Q: A phenylalanine sits on a helix in the middle of this site, with other hydrophobic residues beside it and charged ones around the rim. The target is a bilaterian SURP motif domain-containing protein, possibly just one domain of it, and the binder is a nanobody.

Target: MPSIDVIQTPIEDGKLTTEEVPTTKPSIGIIYPPPEVRNIVDKTASFVARNGPEFENRIRQNEVNNPKFNFLQPTDAYHGYYQHKVEEFKQGRGTL

Starting nanobody: QVQLVESGGGLVQAGGSLRLSCAASGRTDGIAYMGWFRQAPGKEREIVGAINILSDDTYYADSVRGRVTISRDYAQNTVYLQMNSLKPEDTAVYYCAALVYGYSYSSTNPSSYSYWGQGTQVTVSS

How do they meet?

A: All structures and changes in binding here come from computation, not measurement. That phenylalanine is the target's Phe47, and with Phe55, Ile59 and Phe69 it forms a hydrophobic patch that the nanobody's CDR2 and CDR3 loops reach. Numbering runs sequentially along each chain, without an antibody scheme.

Q: The binder's Tyr101, in CDR3, lies against the target's Phe47, Phe55 and Ile59, and its backbone hydrogen-bonds to Arg58. What does mutating tyrosine 101 to lysine do?

A: The variant is a far poorer predicted binder, with no reliable pose. A positive charge is probably unwelcome between hydrophobic side chains and the target's Arg58.

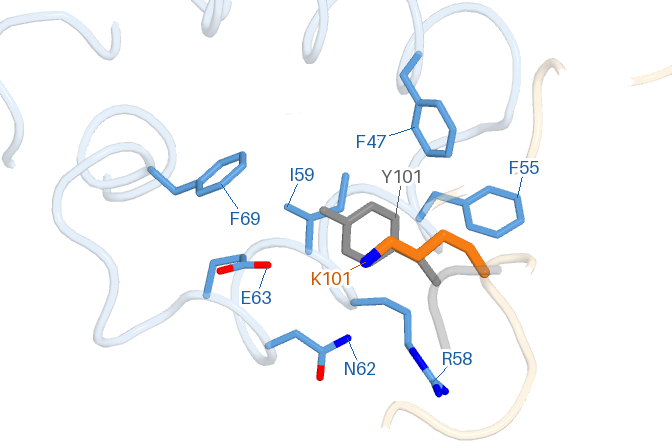
Tyrosine 101 to lysine, with the old side chain gray, the new one orange and target residues, including Phe47, Phe55, Arg58 and Ile59, blue. The close-ups each come from a single predicted structure, whose polar contacts are dashed; the discussion ignores those that don't recur across predictions.

Q: In CDR2, Asp57 hydrogen-bonds to the target's Asn66 and rests against Lys68, forming a salt bridge. What about aspartate 57 to tryptophan?

A: The modelled interaction gets much weaker, and the nanobody has no convincing placement. A bulky, neutral ring cannot pair with the lysine's charge, which may explain it.

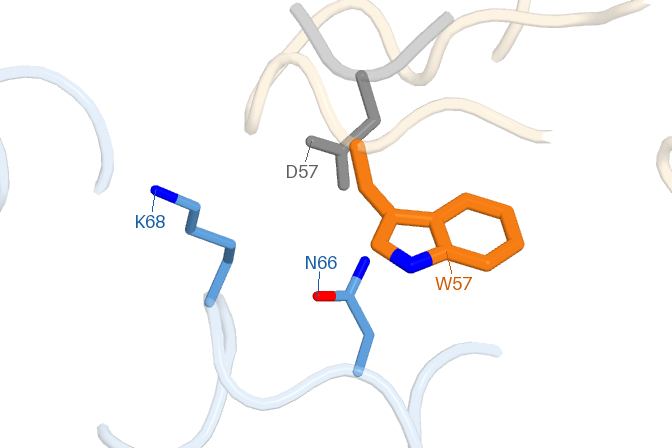
Aspartate 57 to tryptophan, with the target's Asn66 and Lys68.

Q: Its neighbour Asp56 forms a salt bridge with the target's Lys43. How does aspartate 56 to tyrosine fare?

A: It is a poorer predicted binder. The tyrosine hydrogen-bonds to Lys43, but the binder's Leu54 loses contact with Phe47. Those changes seem to outweigh a new salt bridge from the binder's Asp29 to Arg50.

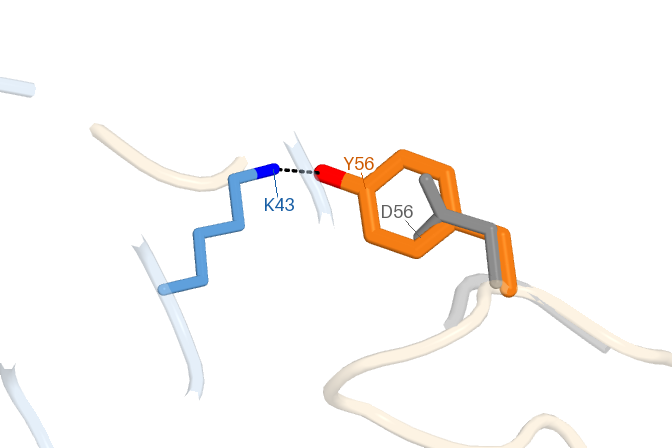
Aspartate 56 to tyrosine, with the target's Lys43.

Q: Ile31, in CDR1, only grazes the target's Phe47. And isoleucine 31 to methionine?

A: The modelled interaction is about the same, so the starting design stays. Methionine also just brushes Phe47, suggesting that this side chain contributes little. The salt bridge from the binder's Asp29 to Arg50 appears again, without evident benefit.

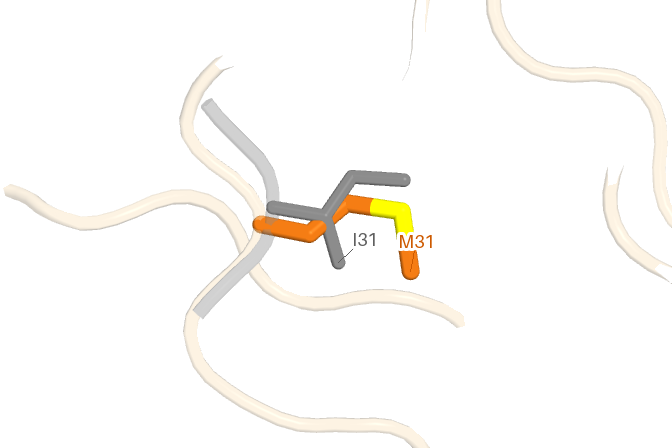
Isoleucine 31 to methionine, with no target residue near enough to be drawn.

Q: Back at Asp57, which holds the target's Asn66 and Lys68, what follows from aspartate 57 to valine?

A: A far poorer predicted binder, again without a dependable pose. Valine is small, so bulk alone cannot explain both results here. The loss of the charged, hydrogen-bonding group is the likelier cause.

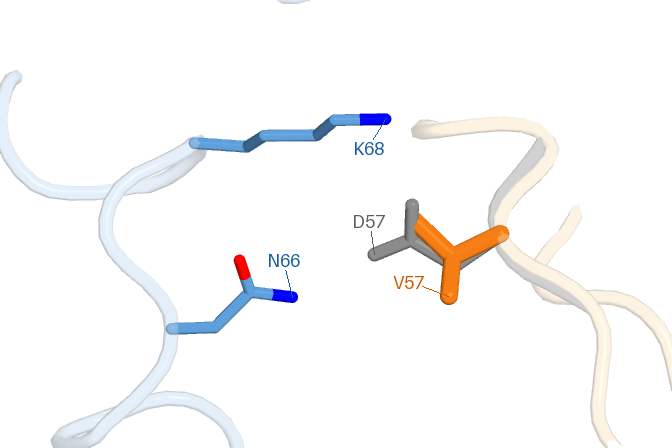
Aspartate 57 to valine, laid onto the earlier design's pose, with the target's Asn66 and Lys68.

Q: In CDR2, Ile53 hardly reaches the target's Lys43, while Leu54 nestles among Lys43, Thr44, Phe47, Ile59 and Phe69. What about isoleucine 53 to tyrosine together with leucine 54 to tyrosine?

A: The modelled interaction becomes far weaker, and no trustworthy pose emerges. The leucine's pocket may be too tight for a ring, though this pair cannot show which mutation is responsible.

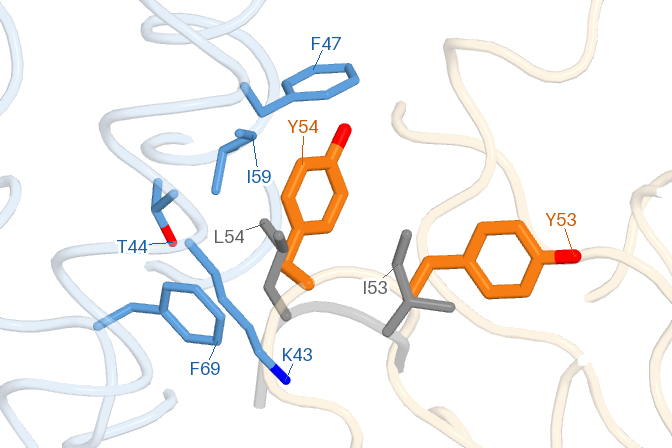
Isoleucine 53 to tyrosine and leucine 54 to tyrosine, with the target's Lys43, Thr44, Phe47, Ile59 and Phe69.

Q: Asp29, in CDR1, makes only glancing contact with the target's Phe47, Arg50 and Asn51. What happens with aspartate 29 to tyrosine?

A: This is a far better predicted binder and becomes the best design so far. Tyr29 lies against the target's Asn51 and Phe55 and hydrogen-bonds to Glu54, while the binder's Gly30 gains a backbone hydrogen bond to Asn51. Tyrosine probably suits this border of the patch because it offers both a ring for packing and a hydroxyl for the polar rim.

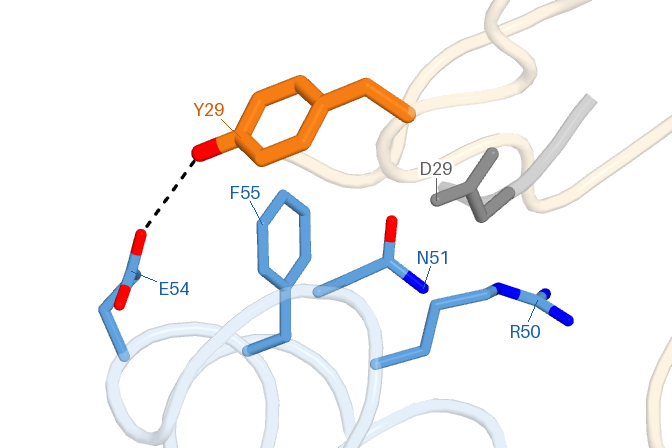
Aspartate 29 to tyrosine, with the target's Arg50, Asn51, Glu54 and Phe55.

Q: With Tyr29 carried forward, Gly30 has that backbone bond to the target's Asn51. What does glycine 30 to serine do?

A: The modelled interaction gets much weaker. Serine only skims Phe47 and Asn51, the backbone bond goes, and the binder's Tyr29 leaves Phe55, although its Tyr74 gains a hydrogen bond to Lys43. The loop may need glycine's flexibility or small size to sit this close.

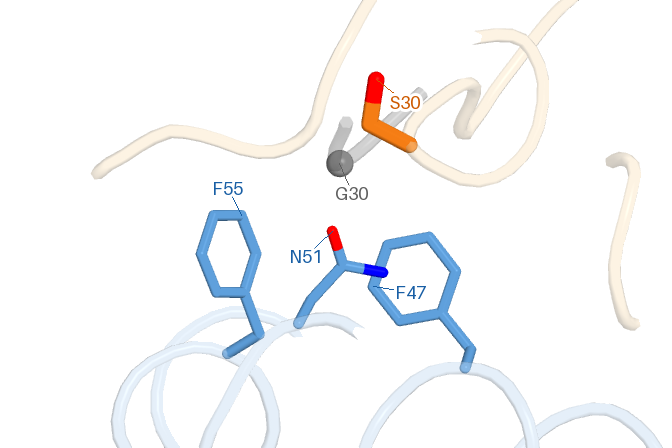
Glycine 30 to serine, with the target's Phe47, Asn51 and Phe55.

Q: Tyr29 itself touches the target's Asn51, Phe55 and Glu54. How about tyrosine 29 to glutamate?

A: That makes a much poorer predicted binder. Glutamate leans on Arg50 and bonds to Asn51 through its backbone, but it misses Phe55 and Glu54, and the binder's Gly30 loses its hydrogen bond. Like the original aspartate, it has no ring to offer and may be repelled by Glu54.

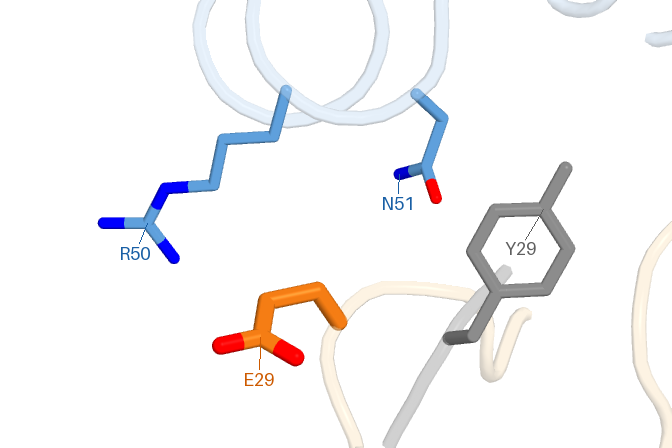
Tyrosine 29 to glutamate, with the old binder laid onto the new pose beside the target's Arg50 and Asn51.

Q: Leu54 is surrounded by the target's Lys43, Thr44, Phe47, Ile59 and Phe69. What comes of leucine 54 to phenylalanine alone?

A: The modelled interaction is far weaker, with no settled pose. Phenylalanine is hydrophobic too, so the pocket appears to be selective about size or shape.

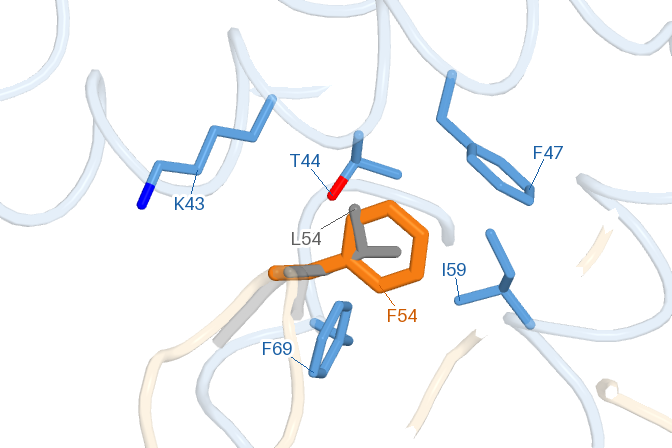
Leucine 54 to phenylalanine, with the target's Lys43, Thr44, Phe47, Ile59 and Phe69.

Q: Asn52, in CDR2, hydrogen-bonds to the target's Glu63. And asparagine 52 to threonine?

A: The variant is a poorer predicted binder. Threonine makes no lasting contact with the target, perhaps because it is too short to reach Glu63. New contacts from the binder's Tyr74 to Lys43 and Tyr101 to Arg58 do not compensate.

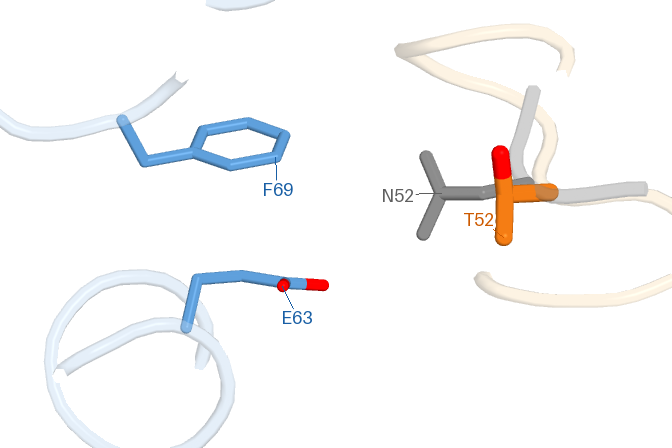
Asparagine 52 to threonine, with the target's Glu63 and Phe69.

Q: Tyr101 still meets the target's Phe47, Phe55, Ile59 and Arg58. What about tyrosine 101 to glutamine?

A: The modelled interaction is essentially unchanged, and the best design so far keeps its tyrosine. Glutamine lies along Phe55, Arg58 and Ile59, retains the backbone bond and adds a hydrogen bond to Asn62. It gives up Phe47, and the binder's Asp57 loses its bond to Asn66. A ring seems dispensable here when the replacement is neutral.

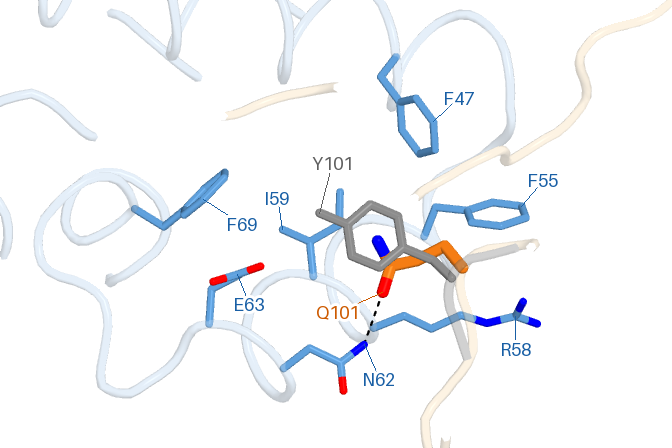
Tyrosine 101 to glutamine, with target residues including Phe55, Arg58, Ile59 and Asn62.

Q: Leu54 and Tyr101 both touch the target's Phe47 and Ile59. What if leucine 54 to isoleucine is combined with tyrosine 101 to arginine?

A: The result is a far poorer predicted binder that cannot be placed with confidence. Isoleucine branches closer to the backbone and may not fit, while arginine brings a positive charge as lysine did. Either or both could be responsible.

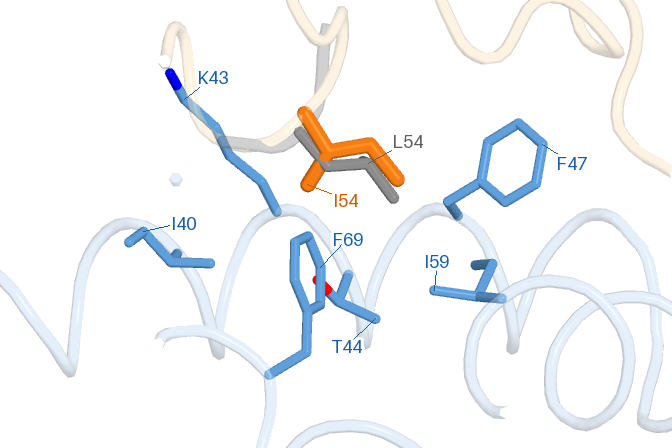
Leucine 54 to isoleucine, with the target's Ile40, Lys43, Thr44, Phe47, Ile59 and Phe69.

Q: With Tyr101 against the target's Phe47, Phe55 and Ile59 and bonded to Arg58, what does tyrosine 101 to threonine do?

A: The modelled interaction gets stronger, making this the best design so far. Threonine touches Phe55 and Arg58 and keeps the backbone bond, and the binder's Ala32 now rests on Phe47. A small, neutral side chain plausibly lets CDR1 settle closer.

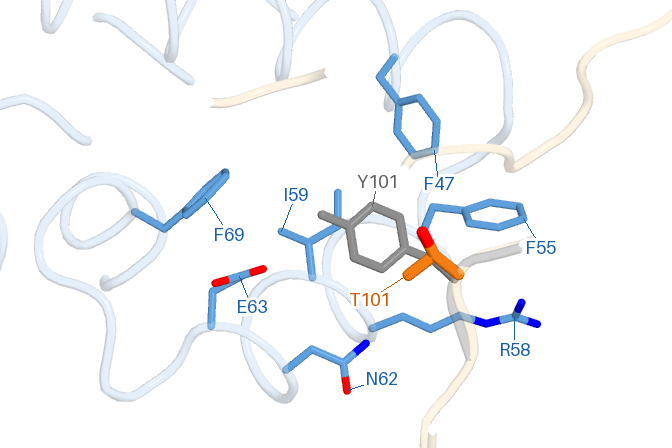
Tyrosine 101 to threonine, with target residues including Phe47, Phe55 and Arg58.

Q: In the design with Tyr29 and Thr101, Asp57 lies against the target's Lys68 and forms a salt bridge with it. How does aspartate 57 to asparagine compare?

A: It is a poorer predicted binder. Asparagine keeps a hydrogen bond to Lys68 but lacks the charge. Since its shape is nearly the same, this points to the salt bridge mattering, consistent with the larger losses for valine and tryptophan.

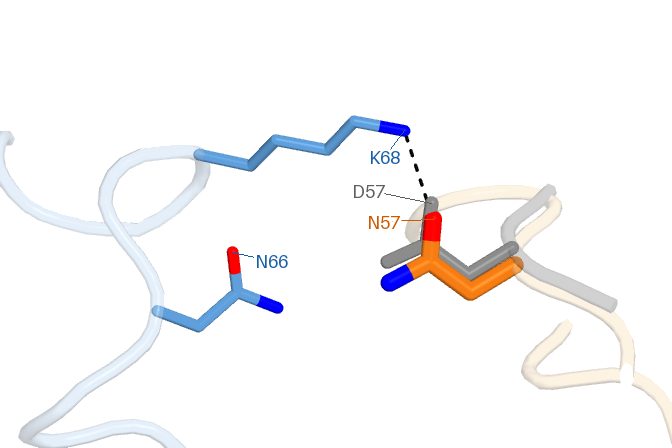
Aspartate 57 to asparagine, with the target's Asn66 and Lys68.

Q: Tyr33, in CDR1, hydrogen-bonds to the target's Glu63, while Ser106, in CDR3, has no consistent contact. What about tyrosine 33 to threonine with serine 106 to glycine?

A: The pair gives a better predicted binder and is carried forward. Neither new residue keeps contact with the target. The binder's Leu54 gains contact with Thr44, and Ser55 a backbone hydrogen bond to Lys68. However, its Asn52 loses Glu63, Asp56 loses Lys43, Tyr105 loses its bond to Asn62, and Asp57 comes near the like-charged Glu63. These contacts do not explain the gain, and neither mutation can be credited alone.

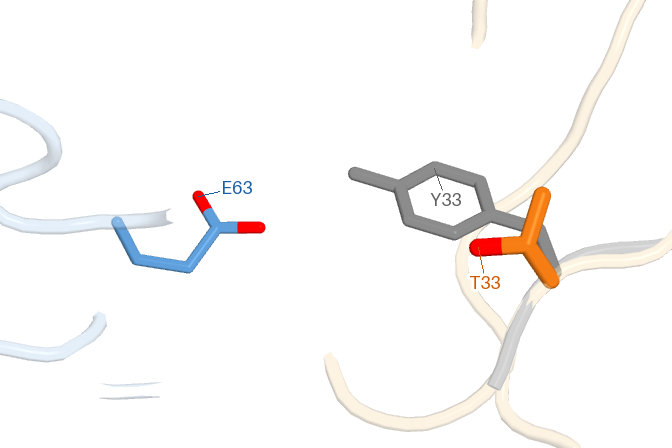
Tyrosine 33 to threonine, with the target's Glu63.

Q: Which design is best overall?

A: That one, carrying Tyr29, Thr33, Thr101 and Gly106. It is a far better predicted binder than the start, and its interface is modelled with confidence.

Final nanobody: QVQLVESGGGLVQAGGSLRLSCAASGRTYGIATMGWFRQAPGKEREIVGAINILSDDTYYADSVRGRVTISRDYAQNTVYLQMNSLKPEDTAVYYCAALVTGYSYGSTNPSSYSYWGQGTQVTVSS

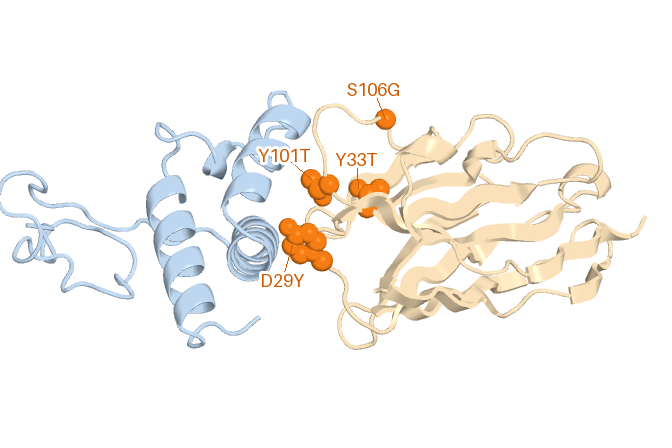
The whole final complex, with the target pale blue, the binder pale orange and side chains that differ from the start as orange spheres.

Q: So what does this target want from a binder?

A: The predictions favor covering the hydrophobic patch with well-fitted side chains and matching its polar rim. Leucine at binder position 54 suits the pocket by the target's Lys43, Thr44, Phe47 and Phe69. Tyrosine at 29 reaches Asn51, Glu54 and Phe55, with glycine at 30 allowing a backbone bond to Asn51. A small, neutral threonine at 101 fits beside Phe55 and Arg58, and aspartate at 57 pairs with Lys68.

They disfavor a ring at binder position 54, a positive charge at 101, an acid at 29, serine at 30 and losing the charge at 57. Threonine at 52 and tyrosine at 56 also weaken the modelled interaction, although the final design does without the hydrogen bond and salt bridge those positions first made.